Interviewer: The target is a JAB domain-containing protein from Anaeromyxobacter, and the binder is a 75-residue minibinder.

Target sequence: MSVELSYGAPLLARISALCEADPEREVCGFVVRRRGLLEVEPIPNAADRYHAHDPLGFPRTSRDGYLMDPRAHLQLLQALDAEGGEVVAVWHSHVEVGASFSAKDRADALADGVPLLPGAEYLVFGVRGGKVTEARRFRFHGGDFVESPLA

Starting binder sequence: MDLSPLERFILVKINRLSKANRSYEKIFKDIKKLFDEKGGKKKYSDEEIKEILEKIEEASKDYKPLSDFIKKLIK

Modelled complex:
Amino acid sequence: MSVELSYGAPLLARISALCEADPEREVCGFVVRRRGLLEVEPIPNAADRYHAHDPLGFPRTSRDGYLMDPRAHLQLLQALDAEGGEVVAVWHSHVEVGASFSAKDRADALADGVPLLPGAEYLVFGVRGGKVTEARRFRFHGGDFVESPLA
Amino acid sequence: MDLSPLERFILVKINRLSKANRSYEKIFKDIKKLFDEKGGKKKYSDEEIKEILEKIEEASKDYKPLSDFIKKLIK
């Protein structure tokens, strides 16, 4: 029996439902640990707003990228600090493409080769035809992100 | 004080960088790179970046770990 972190079927079903509720756009959020319990925290995807503001600086829209809304993100960080909670994973969806961990996903997760969220994992949910058809798990190990079994 | 969309984006990135095991010098270089990549056509001097970081620090006063980190970063 692996001692690896397990997200559990209800938590994964919760994320899948969020992805399927908005199947034409990428959705995103966190898995957090609060008071010993894992919880899903969706964060609004601000990619369209940032792209409209500055398409050179933010070239992707919600159809092919995500940017966690900074106000909601900071509010979550403040709440976690007050409760002694932590971020366990970052999750997001891909629309009509596979659940690969892209070069952009890697670049967003690292600063000079070092994880920005040490110990946090990345979950990618592929949505095709309005349904989650795959979900993949990646964690930092040996200098790069490697895939591990989700369930 | 209200932050621009870019400044709010930078605020969140600084918070994540503050938890990385990196020197203040490397973190400042990472932030400068973000301004170069996300600031459109404008090029930011170190002085301009520090002024923006002071603005971000003031806006984050209610989140002491982050505001204290920014104070040390711009020293």
């Amino acid at each position: 029996m692996s001692v690896e972190l397990s997200y559990g079927a209800p938590l994964l079903a919760r994320i899948s439902a969020l992805c399927e509720a908005d199947p034409e756009r990428e959705v995103c959020g966190f898995v957090v640990r609060r008071r010993g319990l894992l919880e899903v925290e969706p964060i609004p995807n601000a990619a369209d707003r940032y792209h409209a503001h500055d398409p050179l600086g933010f070239p992707r829209t919600s159809r092919d990228g995500y940017l966690m809304d900074p106000r909601a993100h900071l509010q979550l960080l403040q709440a976690l600090d007050a409760e002694g909670g932590e971020v366990v994973a970052v999750w997001h969806s891909h629309v009509e493409v596979g659940a690969s961990f892209s070069a952009k996903d890697r670049a967003d997760a690292l600063a000079d080769g070092v994880p920005l969220l040490p110990g946090a994992e990345y979950l990618v949910f592929g949505v095709r035809g309005g349904k989650v058809t795959e979900a993949r798990r990646f964690r930092f190990h040996g200098g790069d992100f490697v895939e591990s079994p989700l369930a | 004080m209200d932050l621009s969309p870019l400044e709010r984006f930078i605020l969140v990135k600084i918070n994540r960088l503050s938890k990385a095991n990196r020197s203040y010098e490397k973190i400042f270089k990472d932030i400068k790179k973000l301004f170069d990549e996300k600031g459109g056509k404008k090029k930011y001097s170190d002085e301009e970046i520090k002024e923006i970081l002071e603005k971000i620090e003031e806006a984050s006063k209610d989140y002491k770990p982050l505001s204290d980190f920014i104070k040390k970063l711009i020293k």

What is the site like?

Designer: It spans target helices and loops, with nonpolar residues such as Phe58, Pro70, Leu74 and Leu116 alongside charged ones such as Arg71, Asp81 and Asp112. All structures and binding effects here are computed from modelled interfaces, not measured.

Interviewer: What happens with leucine in place of the binder's Tyr63?

Designer: Predicted affinity falls, so the start remains the running best. This loop tyrosine rests against the target's Leu74 and Gln78, and the variant has no reliable pose. Leucine may lack the necessary reach.

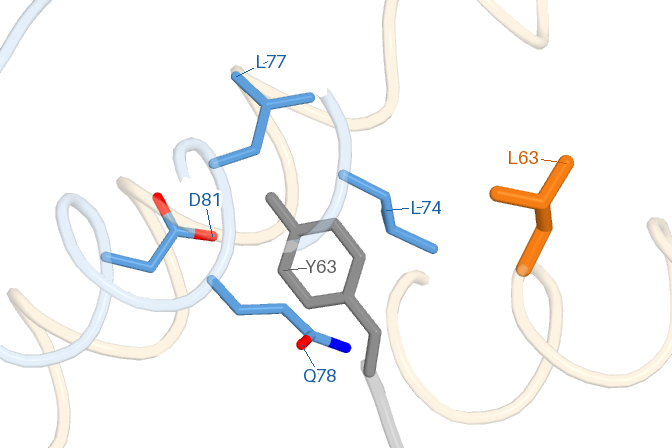
Leucine (orange) in place of Tyr63 (gray), overlaid on the earlier pose, with target Leu74 and Gln78 (blue). In every panel, a dashed line is a polar contact in that particular model; the description keeps to bonds found in a majority of the models.

Interviewer: And glutamate in place of Arg16?

Designer: Predicted affinity rises sharply, making this the running best. In the binder's first helix, arginine lies against target Leu116 and Leu117, whereas glutamate only grazes His73 and Leu116. Those contacts don't explain the gain, though a bulky cation may suit that spot poorly.

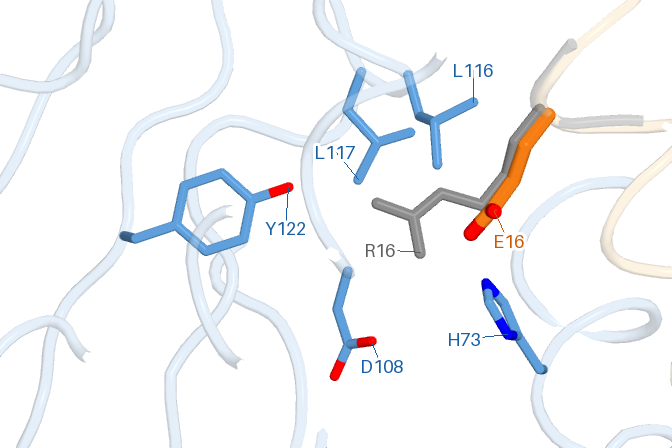
Glutamate in place of Arg16, with target His73, Leu116 and Leu117.

Interviewer: What about alanine in place of Pro5, with isoleucine in place of Leu66?

Designer: The pair lowers predicted affinity and is dropped. Pro5, in the first helix, touches target Tyr50 and His53 and makes a backbone hydrogen bond to Tyr50. The variant sits differently, with Ala5 brushing target Asp108 and Ile66, in the fourth helix, newly meeting Pro70. Either replacement could be responsible.

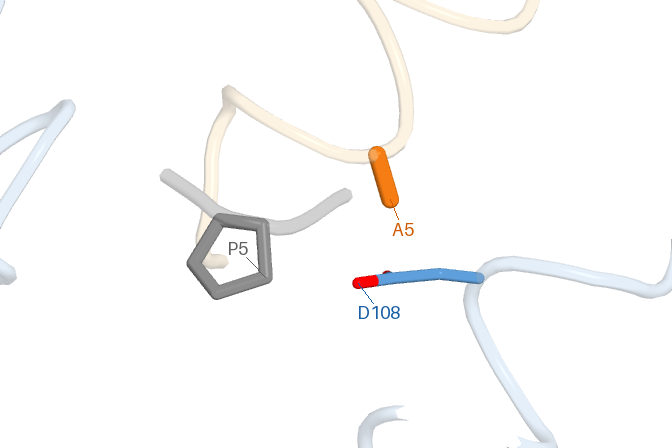
Alanine in place of Pro5, with the old binder overlaid on the new pose near target Asp108.

Interviewer: Histidine in place of Arg8, and serine in place of Val12?

Designer: Predicted affinity hardly moves, and neither first-helix replacement is kept. Histidine loses target Pro70 but still touches Arg71, without arginine's like charge. Serine keeps Pro70 and loses His73, which the binder's Glu16 now contacts. Gains and losses may cancel.

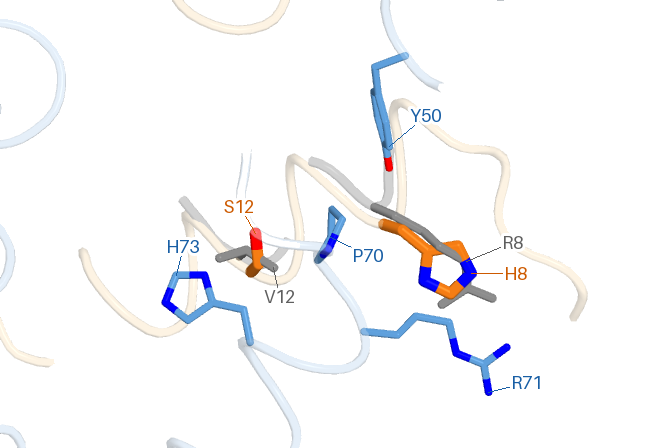
Histidine in place of Arg8 and serine in place of Val12, with target Pro70, Arg71 and His73.

Interviewer: How about lysine in place of Phe9, plus tyrosine in place of Arg22?

Designer: Predicted affinity falls steeply, and no dependable pose emerges. In the running best, Phe9 on the first helix nestles against target Phe58 and Leu67, while the loop residue Arg22 bonds to Ala111's backbone and pairs with Asp112. A charge in that oily phenylalanine site is plausibly costly, but the two effects aren't separated.

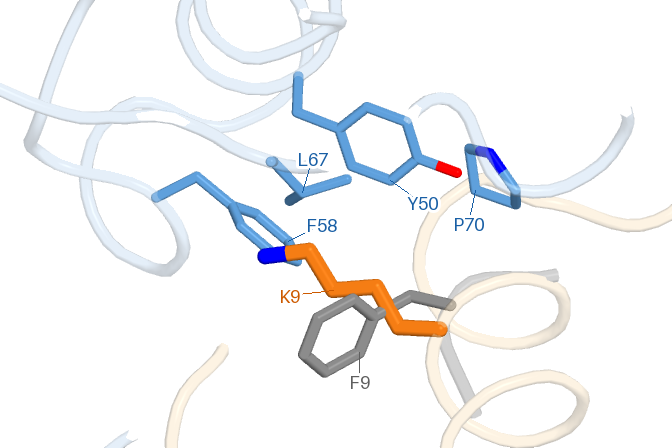
Lysine in place of Phe9, overlaid on the earlier pose, with target Phe58 and Leu67.

Interviewer: What does isoleucine in place of Ala20 do?

Designer: It brings a large rise in predicted affinity and joins Glu16 in the running best. The loop alanine has no consistent contact, while isoleucine reaches target Leu116 and Pro118. The larger branched side chain probably shields nonpolar surface from water.

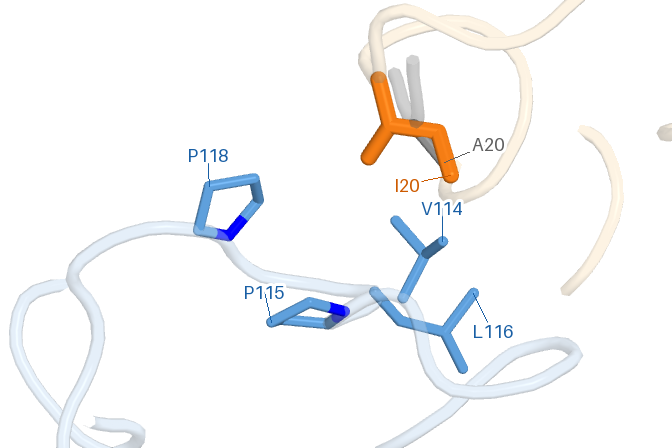
Isoleucine in place of Ala20, with target Leu116 and Pro118.

Interviewer: Proline in place of Arg22, together with glutamate in place of Asp30?

Designer: Predicted affinity stays about level, so the running best stands. Proline gives up the salt bridge to target Asp112. Meanwhile Glu30, in the second helix, settles against target Ala111 and Ile20 gains Val114, perhaps compensating.

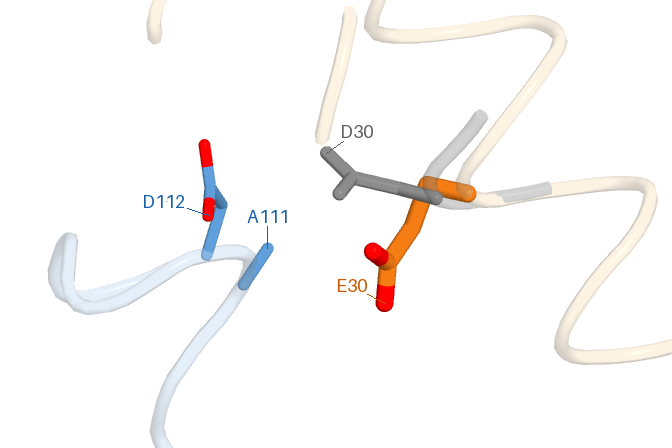
Glutamate in place of Asp30, with target Ala111 and Asp112.

Interviewer: And aspartate in place of Lys38?

Designer: Predicted affinity falls a long way, and the variant cannot be placed with confidence. This second-helix lysine lies against target Phe58. Its long hydrocarbon stem and positive tip both suit an aromatic ring, and aspartate offers neither, which may explain the loss.

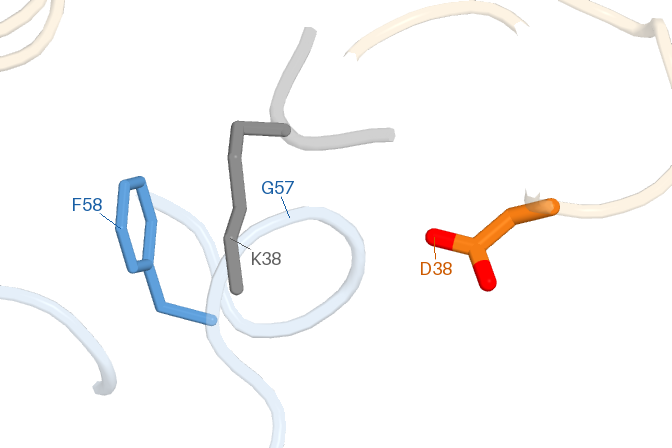
Aspartate in place of Lys38, overlaid on the earlier pose, with target Gly57 and Phe58.

Interviewer: What about threonine in place of Gly40 and glutamine in place of Tyr63?

Designer: There is a large fall in predicted affinity, with the pose uncertain. Both are loop positions: Gly40 skims target Asp54, Leu56 and Gly57, while Tyr63 meets Gln78 and hydrogen-bonds to Asp81. Losing the ring may hurt, as with leucine, but threonine could also strain a turn that glycine permits.

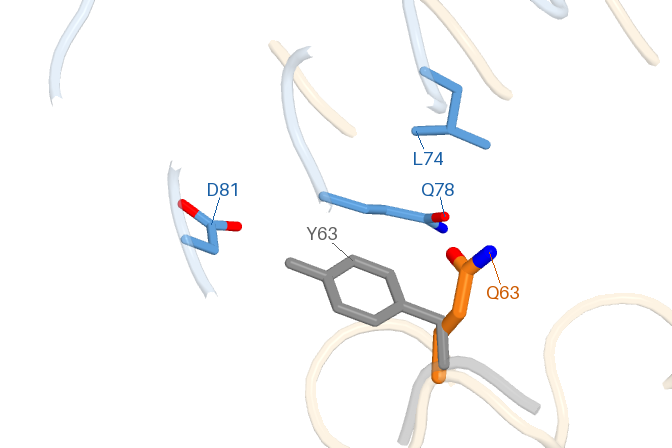
Glutamine in place of Tyr63, overlaid on the earlier pose, with target Gln78 and Asp81.

Interviewer: How does glutamate in place of Asp30 fare alone?

Designer: Predicted affinity is essentially unchanged, so Asp30 stays. Glutamate fits more closely against target Ala111 and Asp112 and bonds to the latter's backbone, while the binder's Arg22 and Lys26 gain contacts with that loop. Its negative charge near Asp112 may offset those gains.

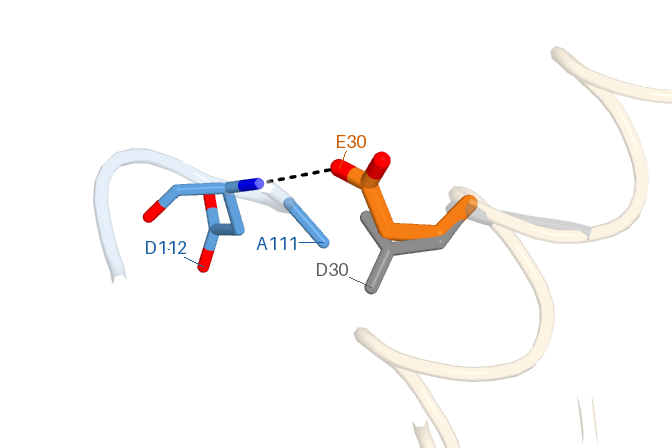
Glutamate in place of Asp30, beside target Ala111 and Asp112.

Interviewer: Asparagine in place of Val12, with isoleucine in place of Leu17?

Designer: Predicted affinity falls heavily, leaving no trustworthy pose. From the first helix, Val12 touches target Pro70 and His73, and Leu17 touches Leu116. Serine at position 12 is tolerated in its pairing, so polarity alone is a weak explanation. The shape of either new side chain may be at fault.

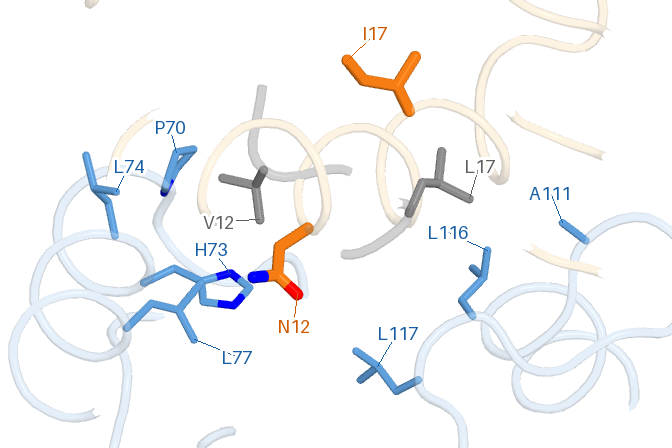
Asparagine in place of Val12 and isoleucine in place of Leu17, overlaid on the earlier pose, with target Pro70, His73 and Leu116.

Interviewer: And leucine in place of Arg22?

Designer: Predicted affinity holds roughly steady, and the running best is unchanged. Leucine loses the salt bridge and only brushes target Ala111, Asp112 and Val114, while Ile20 picks up Val114. The bridge seems dispensable, perhaps because water competes for such charges.

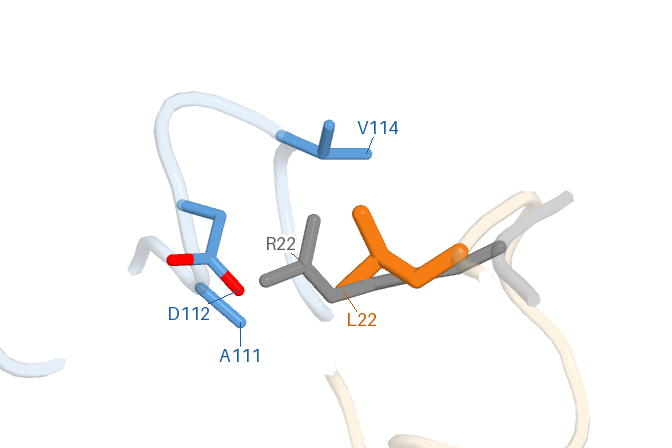
Leucine in place of Arg22, with target Ala111, Asp112 and Val114.

Interviewer: What if lysine in place of Asp2 accompanies leucine in place of Arg22?

Designer: Then predicted affinity falls sharply. The pose shifts, and neither new residue holds a contact. Since leucine alone is neutral, suspicion rests on lysine, at least in this pairing. Asp2, near the binder's amino terminus, lightly touches target Arg71, which could repel a positive replacement.

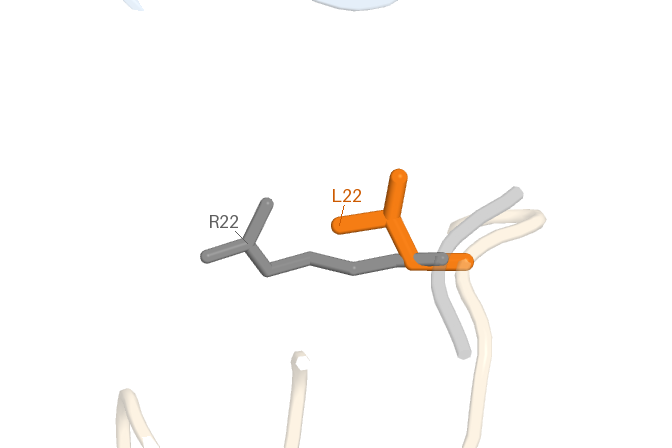
Leucine in place of Arg22, with the old binder overlaid on the new pose and no target residue near enough to draw.

Interviewer: Tryptophan in place of Asn15, along with glutamate in place of Asp30?

Designer: Predicted affinity rises, and both enter the running best. Asn15, in the first helix, touches only target Leu74, whereas tryptophan spreads across Leu74, Leu77, Gln78 and Asp81, although the binder's Tyr63 loses Gln78. Glu30 again engages target Ala111 and Asp112. Because it is neutral alone, the broad ring probably supplies the gain.

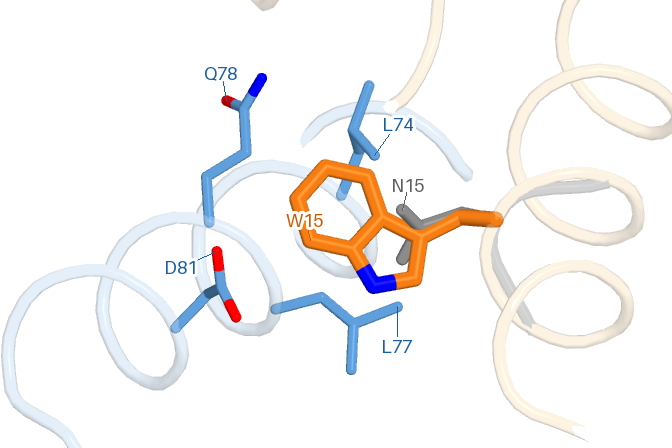
Tryptophan in place of Asn15, with target Leu74, Leu77, Gln78 and Asp81.

Interviewer: How about tyrosine in place of both Pro5 and Ile20?

Designer: That variant's predicted affinity falls, so neither is kept. Tyr5 retains proline's contacts and adds target Arg49. Tyr20 keeps target Leu116 but trades Val114 for Pro118. These contacts don't account for the decline or show which replacement causes it.

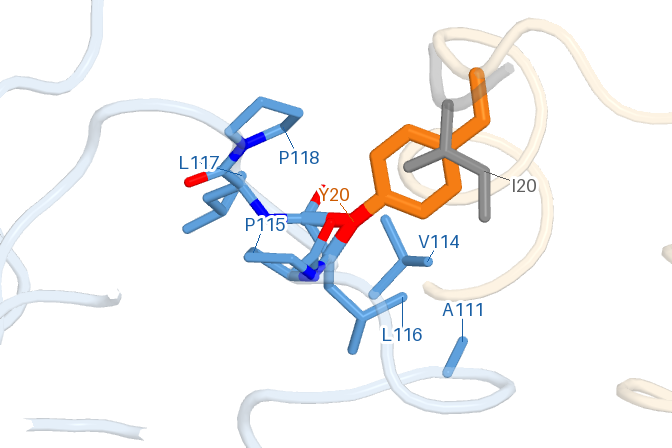
Tyrosine in place of Ile20, with target Val114, Leu116 and Pro118.

Interviewer: And asparagine in place of Lys26?

Designer: Predicted affinity is much the same, and lysine stays. Its salt bridge from the second helix to target Asp112 gives way to a glancing contact, suggesting that this charge pair also contributes little.

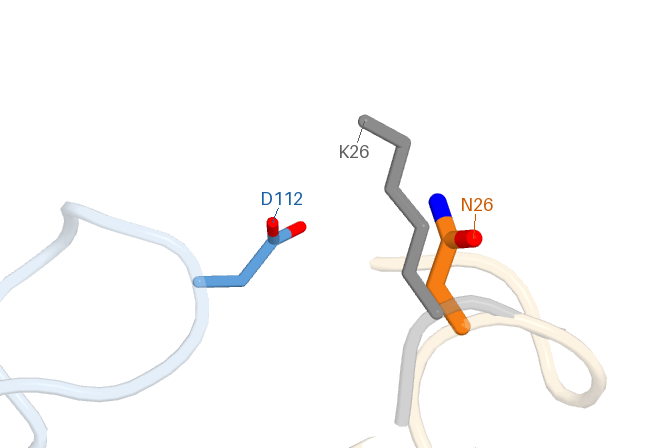
Asparagine in place of Lys26, with target Asp112.

Interviewer: Which design comes out best overall?

Designer: The one carrying Trp15, Glu16, Ile20 and Glu30. Its predicted affinity is far above the start's, with a confidently modelled interface in which Glu16 hydrogen-bonds to target His73.

Its sequence: MDLSPLERFILVKIWELSKINRSYEKIFKEIKKLFDEKGGKKKYSDEEIKEILEKIEEASKDYKPLSDFIKKLIK

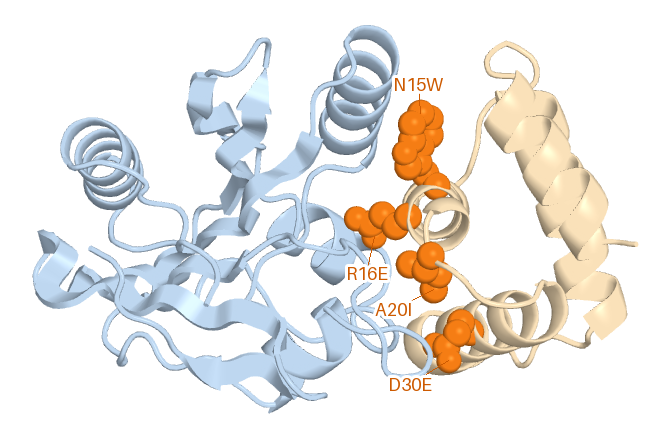
The final complex, with the target pale blue, the binder pale orange and side chains that differ from the start as orange spheres.

Interviewer: So what does this target want from a binder?

Designer: The predictions favor nonpolar coverage from the binder's first helix and the loop after it: isoleucine at 20 against target Val114 and Leu116, and a broad aromatic at 15 along the helix bearing Leu74. At binder position 16 they strongly prefer glutamate to arginine. They also favor keeping the long Lys38 against target Phe58, and Tyr63 near Asp81. The binder's nonpolar Pro5, Phe9, Val12 and Leu17 fill out the interface, though the evidence for them comes only from paired replacements.

The predictions argue against aspartate at 38 and leucine at 63 and, less certainly, against positive charge at 2 or 9 and tyrosine at 5 or 20. Salt bridges from binder positions 22 and 26 to target Asp112 each appear optional, so those positions offer room to vary.